Designing a minibinder against an EfeO-type cupredoxin-like domain

The surface that the binder covered was a face of beta strands with loops along its rim, a mixture of small hydrophobic and polar side chains, several charges and a phenylalanine. It belonged to our target, an EfeO-type cupredoxin-like domain-containing protein from Actinomycetota. Every structure and binding effect here was computed, and nothing was measured.

The target sequence was: MKRLGLVAALLVGLAAPAQAGKPIQQTRVQVVAEEYDFALSRRTVYTGPAVIQLANFGEDPHDLRLHRIGGTKTFALGEVGPGDSSDLRTTLSTGRYVLWCSISDHRARGMEAQLVVKKKPKKKHRS

The starting minibinder, 64 residues long, was: QKLDIREVEQAGKLYPAIKISDNEYYVLLKDKEDPKTVYGIKVRIENGKIKVIDVVDLSDYLNQ

Predicted structure:
């Protein structure tokens, strides 16, 4: 008996990505690198969980540093080669962040950007 | 539906692209981890050189 091969039906049910679990407000920002610039898909976002993707569209390796002005922590991605990408997952606090490439003189040559992070709008209750 | 689909070569890779004008394209870059996310890298091509002008999220436009 009795290996019934119904696992395929379960896999179809599990592959319902449009159903993605609980709604999570997750910001995605792509940082596209080329020599010697960063271009961001969004320059203003809300606080909360975020994915900052470094996508290297250039010909040289690039990395990413992320720091909130006035903060003490610098978040980092290692080197990403041409045509590749890597994700930095973090929680963004309200404020202004500076992003830069730390390789050689790339920052001085223009590989720097800013990301403004705003507080989420509050729901207002009527009384 | 009037998308002018081309290919753009950069760093030895070919990317699908939407032609915008004589020398501007949206190079299409799918998100590695989220298959419904598609970024458009706006590029200008002058004298055989590619320059990145902007990056936009084209997901809603391309996915309907």
């Amino acid at each position: 008996m009795k290996r019934l091969g119904l696992v395929a039906a379960l896999l179809v049910g599990l592959a319902a990505p449009a159903q993605a679990g609980k709604p999570i407000q997750q910001t995605r920002v792509q940082v596209v690198a080329e020599e010697y610039d960063f271009a961001l898909s969004r320059r203003t976002v809300y606080t909360g969980p975020a994915v900052i993707q470094l996508a290297n569209f250039g010909e040289d390796p690039h990395d990413l540093r992320l720091h909130r002005i006035g903060g003490t922590k610098t978040f980092a991605l290692g080197e990403v080669g041409p045509g590749d990408s890597s994700d930095l997952r973090t929680t963004l606090s309200t404020g202004r962040y500076v992003l830069w490439c730390s390789i050689s003189d790339h920052r001085a040559r223009g590989m720097e950007a800013q990301l403004v992070v705003k507080k989420k709008p509050k729901k207002k209750h009527r009384s | 539906q009037k998308l002018d689909i081309r290919e753009v070569e950069q760093a030895g890779k070919l990317y699908p692209a939407i032609k915008i004008s004589d020398n501007e394209y949206y190079v299409l870059l799918k998100d590695k981890e989220d298959p419904k996310t598609v970024y458009g890298i706006k590029v200008r091509i002058e004298n055989g050189k590619i320059k990145v002008i902007d990056v936009v999220d084209l997901s809603d436009y391309l996915n309907q």

In the starting model, side chains from five binder strands gathered around the target's Phe57. The fourth and fifth strands also lay against the target's sheet, and acidic binder residues paired with target arginines. A script chose the edits, and each trial was built on and compared with the best design so far, which we will call the template.

Trial 1 made the edit Y15V in the binder's second strand, where Tyr15 rested against target Phe57. Predicted binding was reduced. The variant could not be placed reliably on the target, so there were no new contacts to inspect, but valine was probably too short to stand in for an aromatic ring.

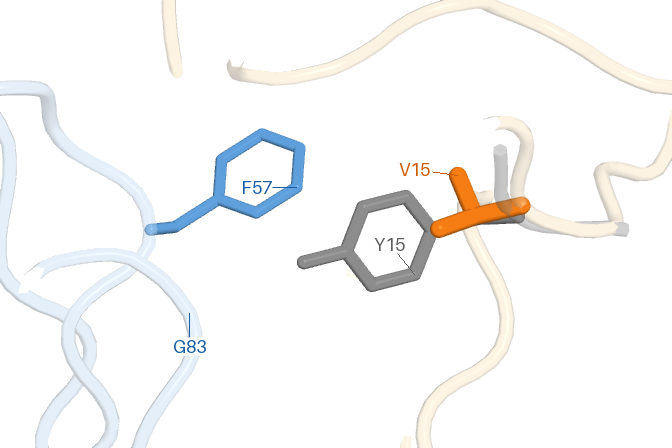
The Y15V edit, with the old side chain in gray, the new one in orange, and target Phe57 and Gly83 in blue. The close-ups each come from a single predicted structure, whose polar contacts are dashed; the text counts only contacts that most of the models share.

Trial 2 tried S59T in the binder's helix, at a serine with no lasting contact with the target. The edit was predicted to be tolerated, with essentially no change in binding. Although the binder shifted, Thr59 found no steady partner either, which may explain why its extra methyl group mattered so little. The starting design remained the template.

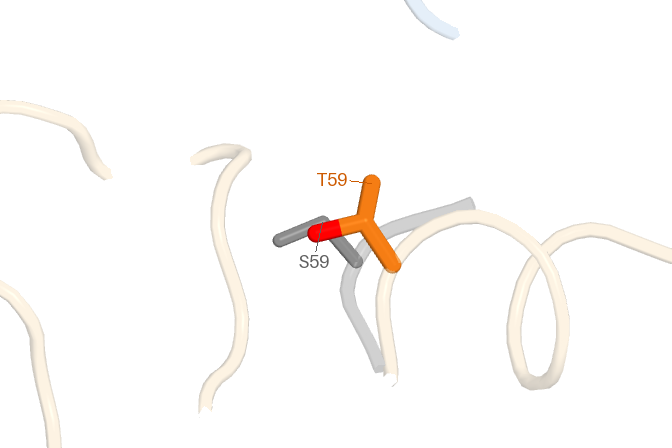
The S59T edit, with no target residue near enough to draw.

Trial 3 combined Q10A and E33I. Gln10, in the binder's first strand, lay against target Phe57 and hydrogen-bonded to its backbone, while Glu33, in a binder loop, formed a salt bridge with target Arg89 close to the like charge of target Asp87. The result was a predicted loss, with no dependable model of the complex. Neither new side chain could have kept those polar bonds, so either edit might have been responsible.

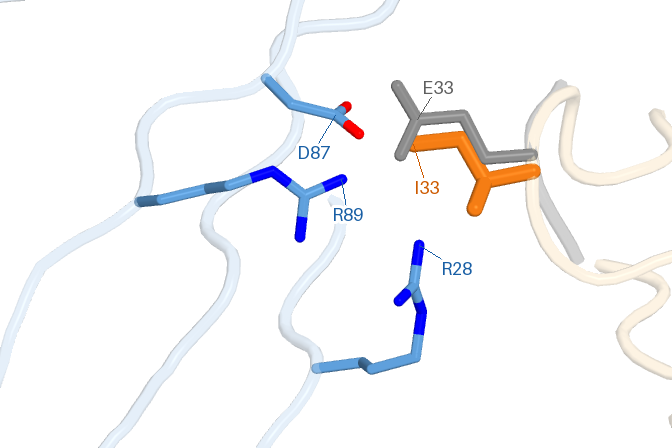
The E33I edit beside target Arg28, Asp87 and Arg89.

In trial 4, Y15F and V27Y changed neighbouring binder strands at two residues that both touched target Phe57. The modelled interface deteriorated, and the binder's position became uncertain. A tyrosine may have crowded the space that valine had filled, though the trial could not separate that from the loss of the hydroxyl at position 15.

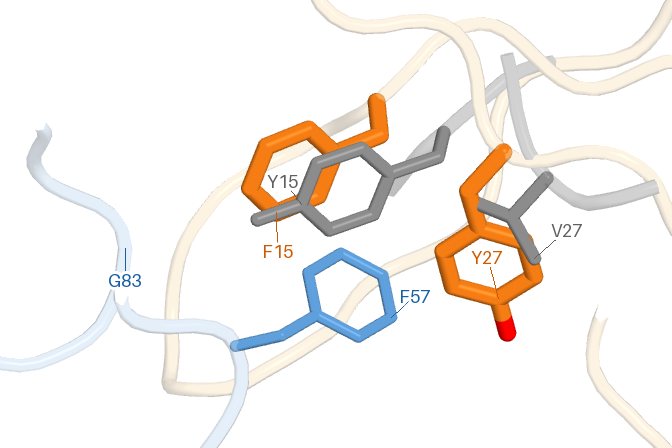
The Y15F and V27Y edits with target Phe57 and Gly83.

Trial 5 made Q10F alone, replacing the binder glutamine that touched target Phe57 and bonded to its backbone. This was predicted to diminish binding. Phe10 still met Phe57, but the binder moved and its Val52 lost contact with that ring. In this arrangement, the new packing apparently did not repay the missing hydrogen bond.

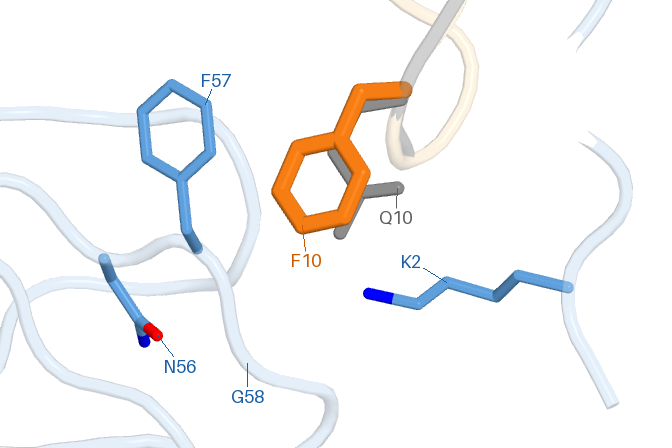
The Q10F edit near target Lys2, Asn56, Phe57 and Gly58.

Trial 6 introduced V27K in the binder's third strand, where valine sat against target Phe57. Predicted binding was greatly reduced, and no trustworthy placement emerged. Burying a charge beside a hydrophobic ring is costly, and together with trial 4 this suggested a position suited to a small, nonpolar side chain.

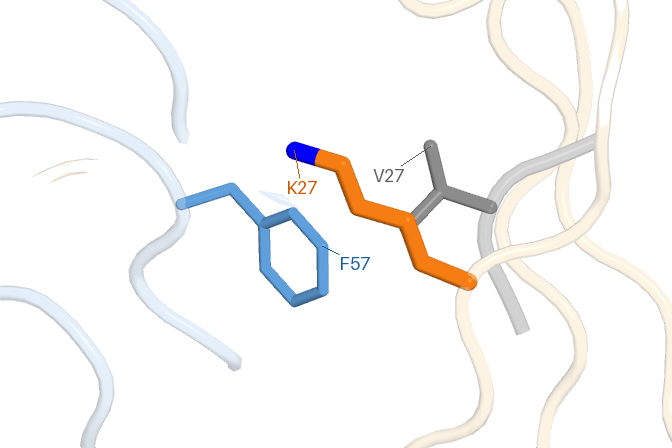
The V27K edit next to target Phe57.

Trial 7 paired Q10F with V55T. The binder's Gln10 had its contact and hydrogen bond with target Phe57, and its Val55, in the fifth strand, lay on target Val32, Ala39 and Ser41. The modelled interface improved greatly, and this variant became the template. In the repositioned binder, Phe10 covered target Phe57, Gly58 and Gly83. Thr55 kept valine's partners, reached target Leu40 and hydrogen-bonded to target Gln30. Binder Ala11 and Ile41 picked up target Pro82 and Gln30 respectively, while binder Val52 again left Phe57.

Only V55T distinguished this design from trial 5, so it made the difference when Phe10 was present. Threonine has nearly the shape of valine but adds a hydroxyl, and its new bond may have settled the binder where Phe10 fitted better. V55T was never tried without Q10F.

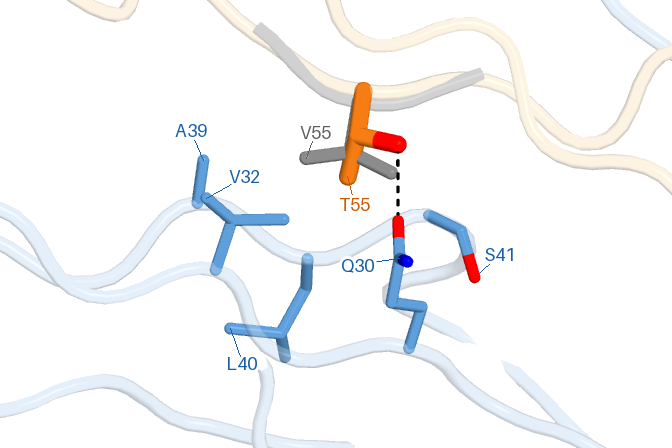
The V55T edit among target Gln30, Val32, Ala39, Leu40 and Ser41.

Trial 8 brought I41Q and L62F. Ile41, in the binder's fourth strand, touched target Gln30, Val32 and Phe57, whereas Leu62 in its helix had no regular partner. The pair was predicted to be very damaging. The complex could not be modelled with confidence, but a polar amide between two hydrophobic target residues seemed the likelier cause.

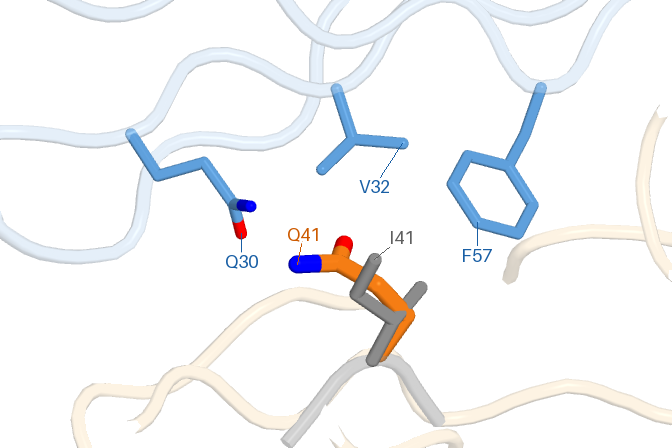
The I41Q edit with target Gln30, Val32 and Phe57.

For trial 9, the edits were Y15M and E33H, at the binder tyrosine against target Phe57 and the binder glutamate paired with target Arg89. A large predicted loss followed, and the binding arrangement was left unclear. Methionine lacks a flat ring and histidine lacks a negative charge, so both contacts could have suffered.

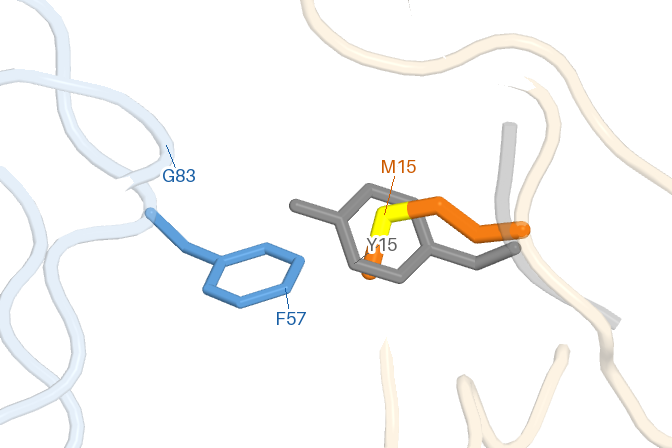
The Y15M edit beside target Phe57 and Gly83.

Trial 10 made Y39F in the binder's fourth strand, where tyrosine lay over target Gln30 and Ser41. Removing that one hydroxyl was predicted to diminish binding sharply. The binder shifted, its Phe39 now touching target Arg28, Val29, Gln30 and Gln53 but no longer Ser41, and its Thr55 also pressed against Gln30. Notice that a wider set of neighbours did not mean a better design. The hydroxyl may have suited these polar surroundings, although no hydrogen bond from it had been identified.

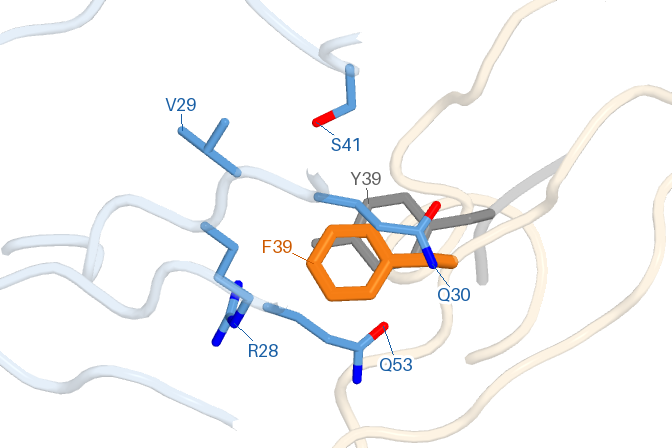
The Y39F edit among target Arg28, Val29, Gln30, Ser41 and Gln53.

Trial 11 joined F10W to Y39F. In the template, Phe10 covered target Phe57, Gly58 and Gly83, and Tyr39 met target Gln30 and Ser41. The modelled interface deteriorated severely, with no reliable placement. Since Y39F had produced a large predicted loss by itself, we learned little about the tryptophan.

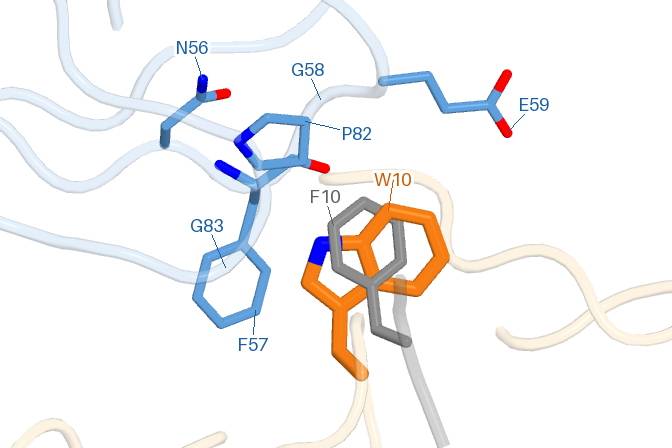
The F10W edit with nearby target residues, including Phe57, Gly58, Pro82 and Gly83.

Trial 12 combined Y15F and T37V, at the binder tyrosine touching target Phe57 and a binder loop threonine touching target Arg28. Together they were predicted to boost binding, and both entered the template. With a shift of the binder, Phe15 reached target Gly83 as well as Phe57, and Val37 stayed on Arg28. Binder Lys32 gained a hydrogen bond to the backbone of target Ser85, and binder Glu33 nestled against target Arg89. Each edit removed a hydroxyl, perhaps favoring nonpolar packing, but neither could be credited alone. The result also pointed to V27Y as the likelier trouble in trial 4.

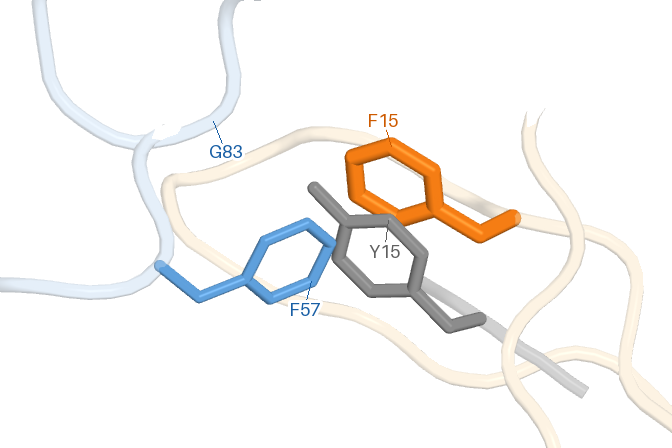
The Y15F edit with target Phe57 and Gly83.

In trial 13, L3I changed a binder loop residue without a stable target contact, and Y39H changed the binder tyrosine that now lay on target Gln30, Ser41 and Gln53. Predicted binding fell steeply, and the model gave no firm position for the binder. Given trial 10, suspicion rested on histidine, whose smaller ring could not match tyrosine's reach.

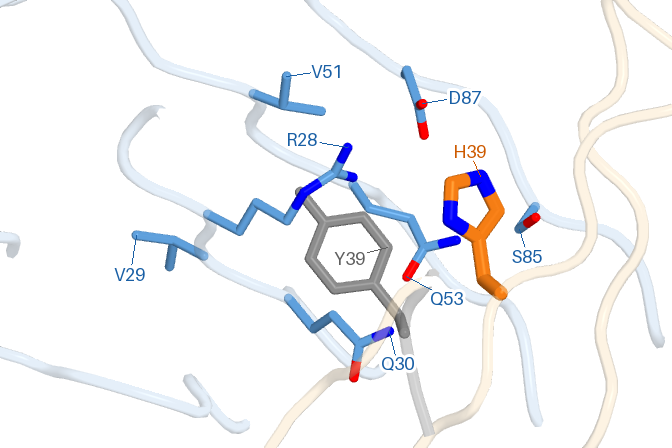
The Y39H edit with surrounding target residues, including Arg28, Val29, Gln30 and Gln53.

Trial 14 tried L29H in the binder's third strand, where leucine touched target Phe57. Predicted binding was about unchanged, and the template kept its leucine. His29 held on to Phe57 and added a hydrogen bond to target Gln30. As the binder moved, however, its Phe15, Glu33 and Tyr39 lost their packing against target Gly83, Arg89 and Gln53 respectively, and Glu33 approached the negative target Asp87. These changes plausibly cancelled out.

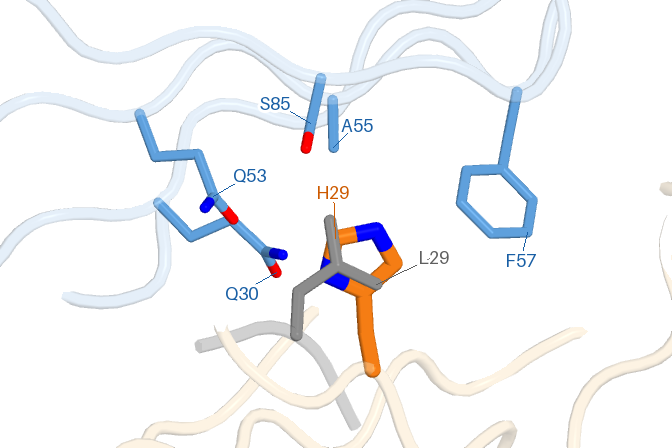
The L29H edit among target Gln30, Gln53, Ala55, Phe57 and Ser85.

Trial 15 made Q1W and K32D. The binder's Gln1 had no consistent partner, while its loop residue Lys32 hydrogen-bonded to the backbone of target Ser85. The outcome was a large predicted loss. Neither new residue engaged the target steadily, the binder shifted, and its Tyr39 lost target Ser41. The charge reversal was the more probable cause, since that bond disappeared and an acid entered a loop near target Asp87.

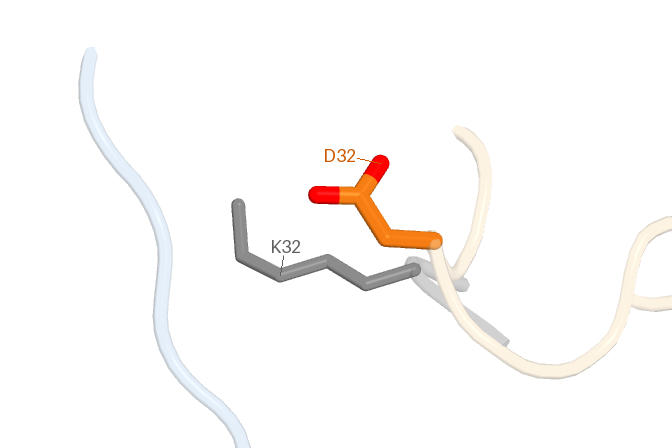
The K32D edit, with no target residue close enough to show.

Trial 16 coupled Q1F, at that same unengaged binder terminus, with Y39E, at the ring lying across target Gln30, Ser41 and Gln53. These edits were predicted to be highly damaging, and no credible complex was obtained. Glutamate offered polarity without a ring, and the result fitted the idea that this position needed both, though Q1F could have contributed.

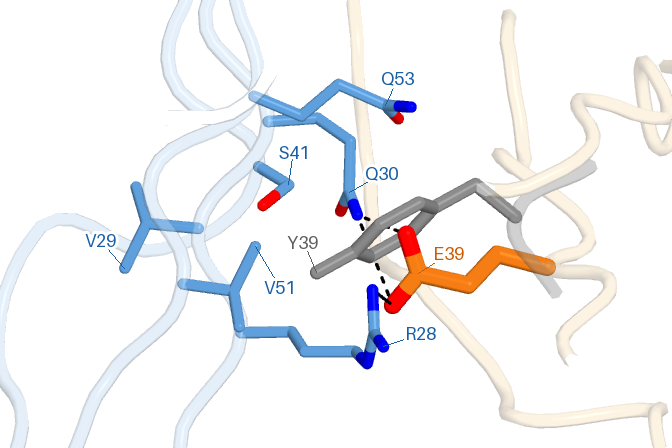
The Y39E edit near target Arg28, Val29, Gln30, Ser41, Val51 and Gln53.

Trial 17 used E33D to shorten the binder glutamate that lay against target Arg89 and formed a salt bridge with it. The modelled interface deteriorated. Asp33 kept both interactions, but elsewhere binder Tyr39 lost target Ser41. The shorter side chain may have strained the fit, although its own contacts did not explain the result.

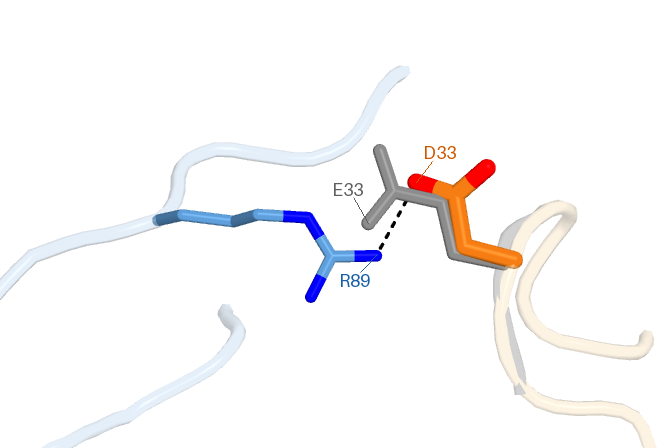
The E33D edit beside target Arg89.

Trial 18 made I5M in the binder's first strand, at an isoleucine with no persistent target contact. The edit was predicted to be advantageous and was carried into the template. Met5 had no steady partner either, so the contacts offered no explanation. An effect on the binder's own packing was one possibility.

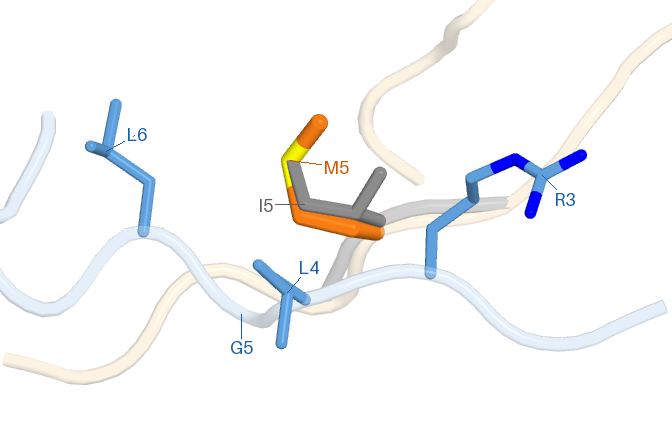
The I5M edit with target Arg3, Leu4, Gly5 and Leu6.

Trial 19 placed Y61I in the binder's helix, where tyrosine made no lasting contact with the target. Predicted binding was reduced, and the template stood. Ile61 was likewise unengaged, yet the binder shifted. Beta-branched residues are less comfortable in helices, so the effect may have passed through the binder's fold.

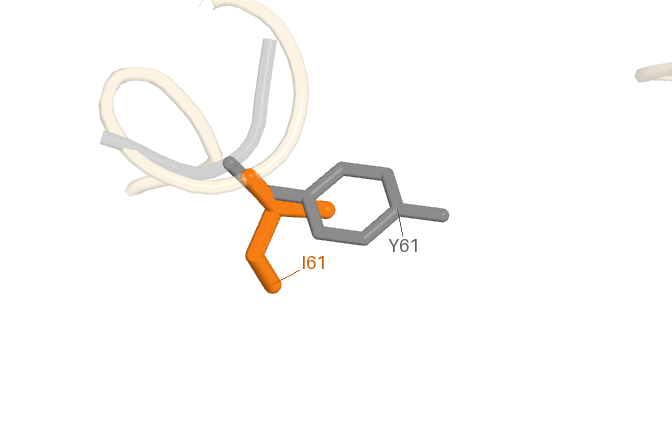
The Y61I edit, with no target residue within drawing distance.

The best design overall was therefore that of trial 18, carrying I5M, Q10F, Y15F, T37V and V55T. Its predicted binding was greatly improved over the start, and its interface was modelled with confidence.

Its sequence was: QKLDMREVEFAGKLFPAIKISDNEYYVLLKDKEDPKVVYGIKVRIENGKIKVIDTVDLSDYLNQ

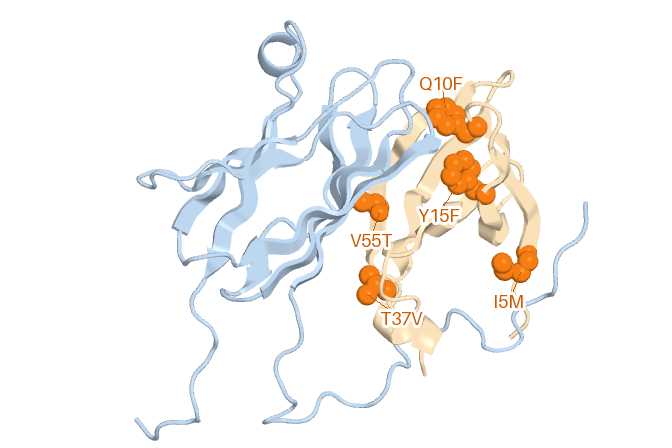
The whole final complex, with the target in pale blue, the binder in pale orange, and the side chains that differ from the start as orange spheres.

So what did this target want from a binder? Around target Phe57, the predictions favored a hydrophobic cradle, with phenylalanines at binder positions 10 and 15, a small Val27 and a nonpolar Ile41. Phe10 was favored only alongside Thr55, which packed against the target's sheet while hydrogen-bonding to its Gln30. On that same sheet, binder position 39 was best served by tyrosine, hydroxyl included. At the rim, the favored design set Lys32 against target Ser85, Val37 against target Arg28, and Glu33 and Asp57 opposite target Arg89 and Arg42. Binder Met5 and Tyr61 were also preferred, for reasons the contacts did not reveal.

The predictions argued against a charge at binder position 27, giving up the ring at 15, replacing Tyr39 or shortening Glu33. Less certainly, because those edits came in pairs, they also argued against bulk at 27, a polar side chain at 41 and an acid at 32.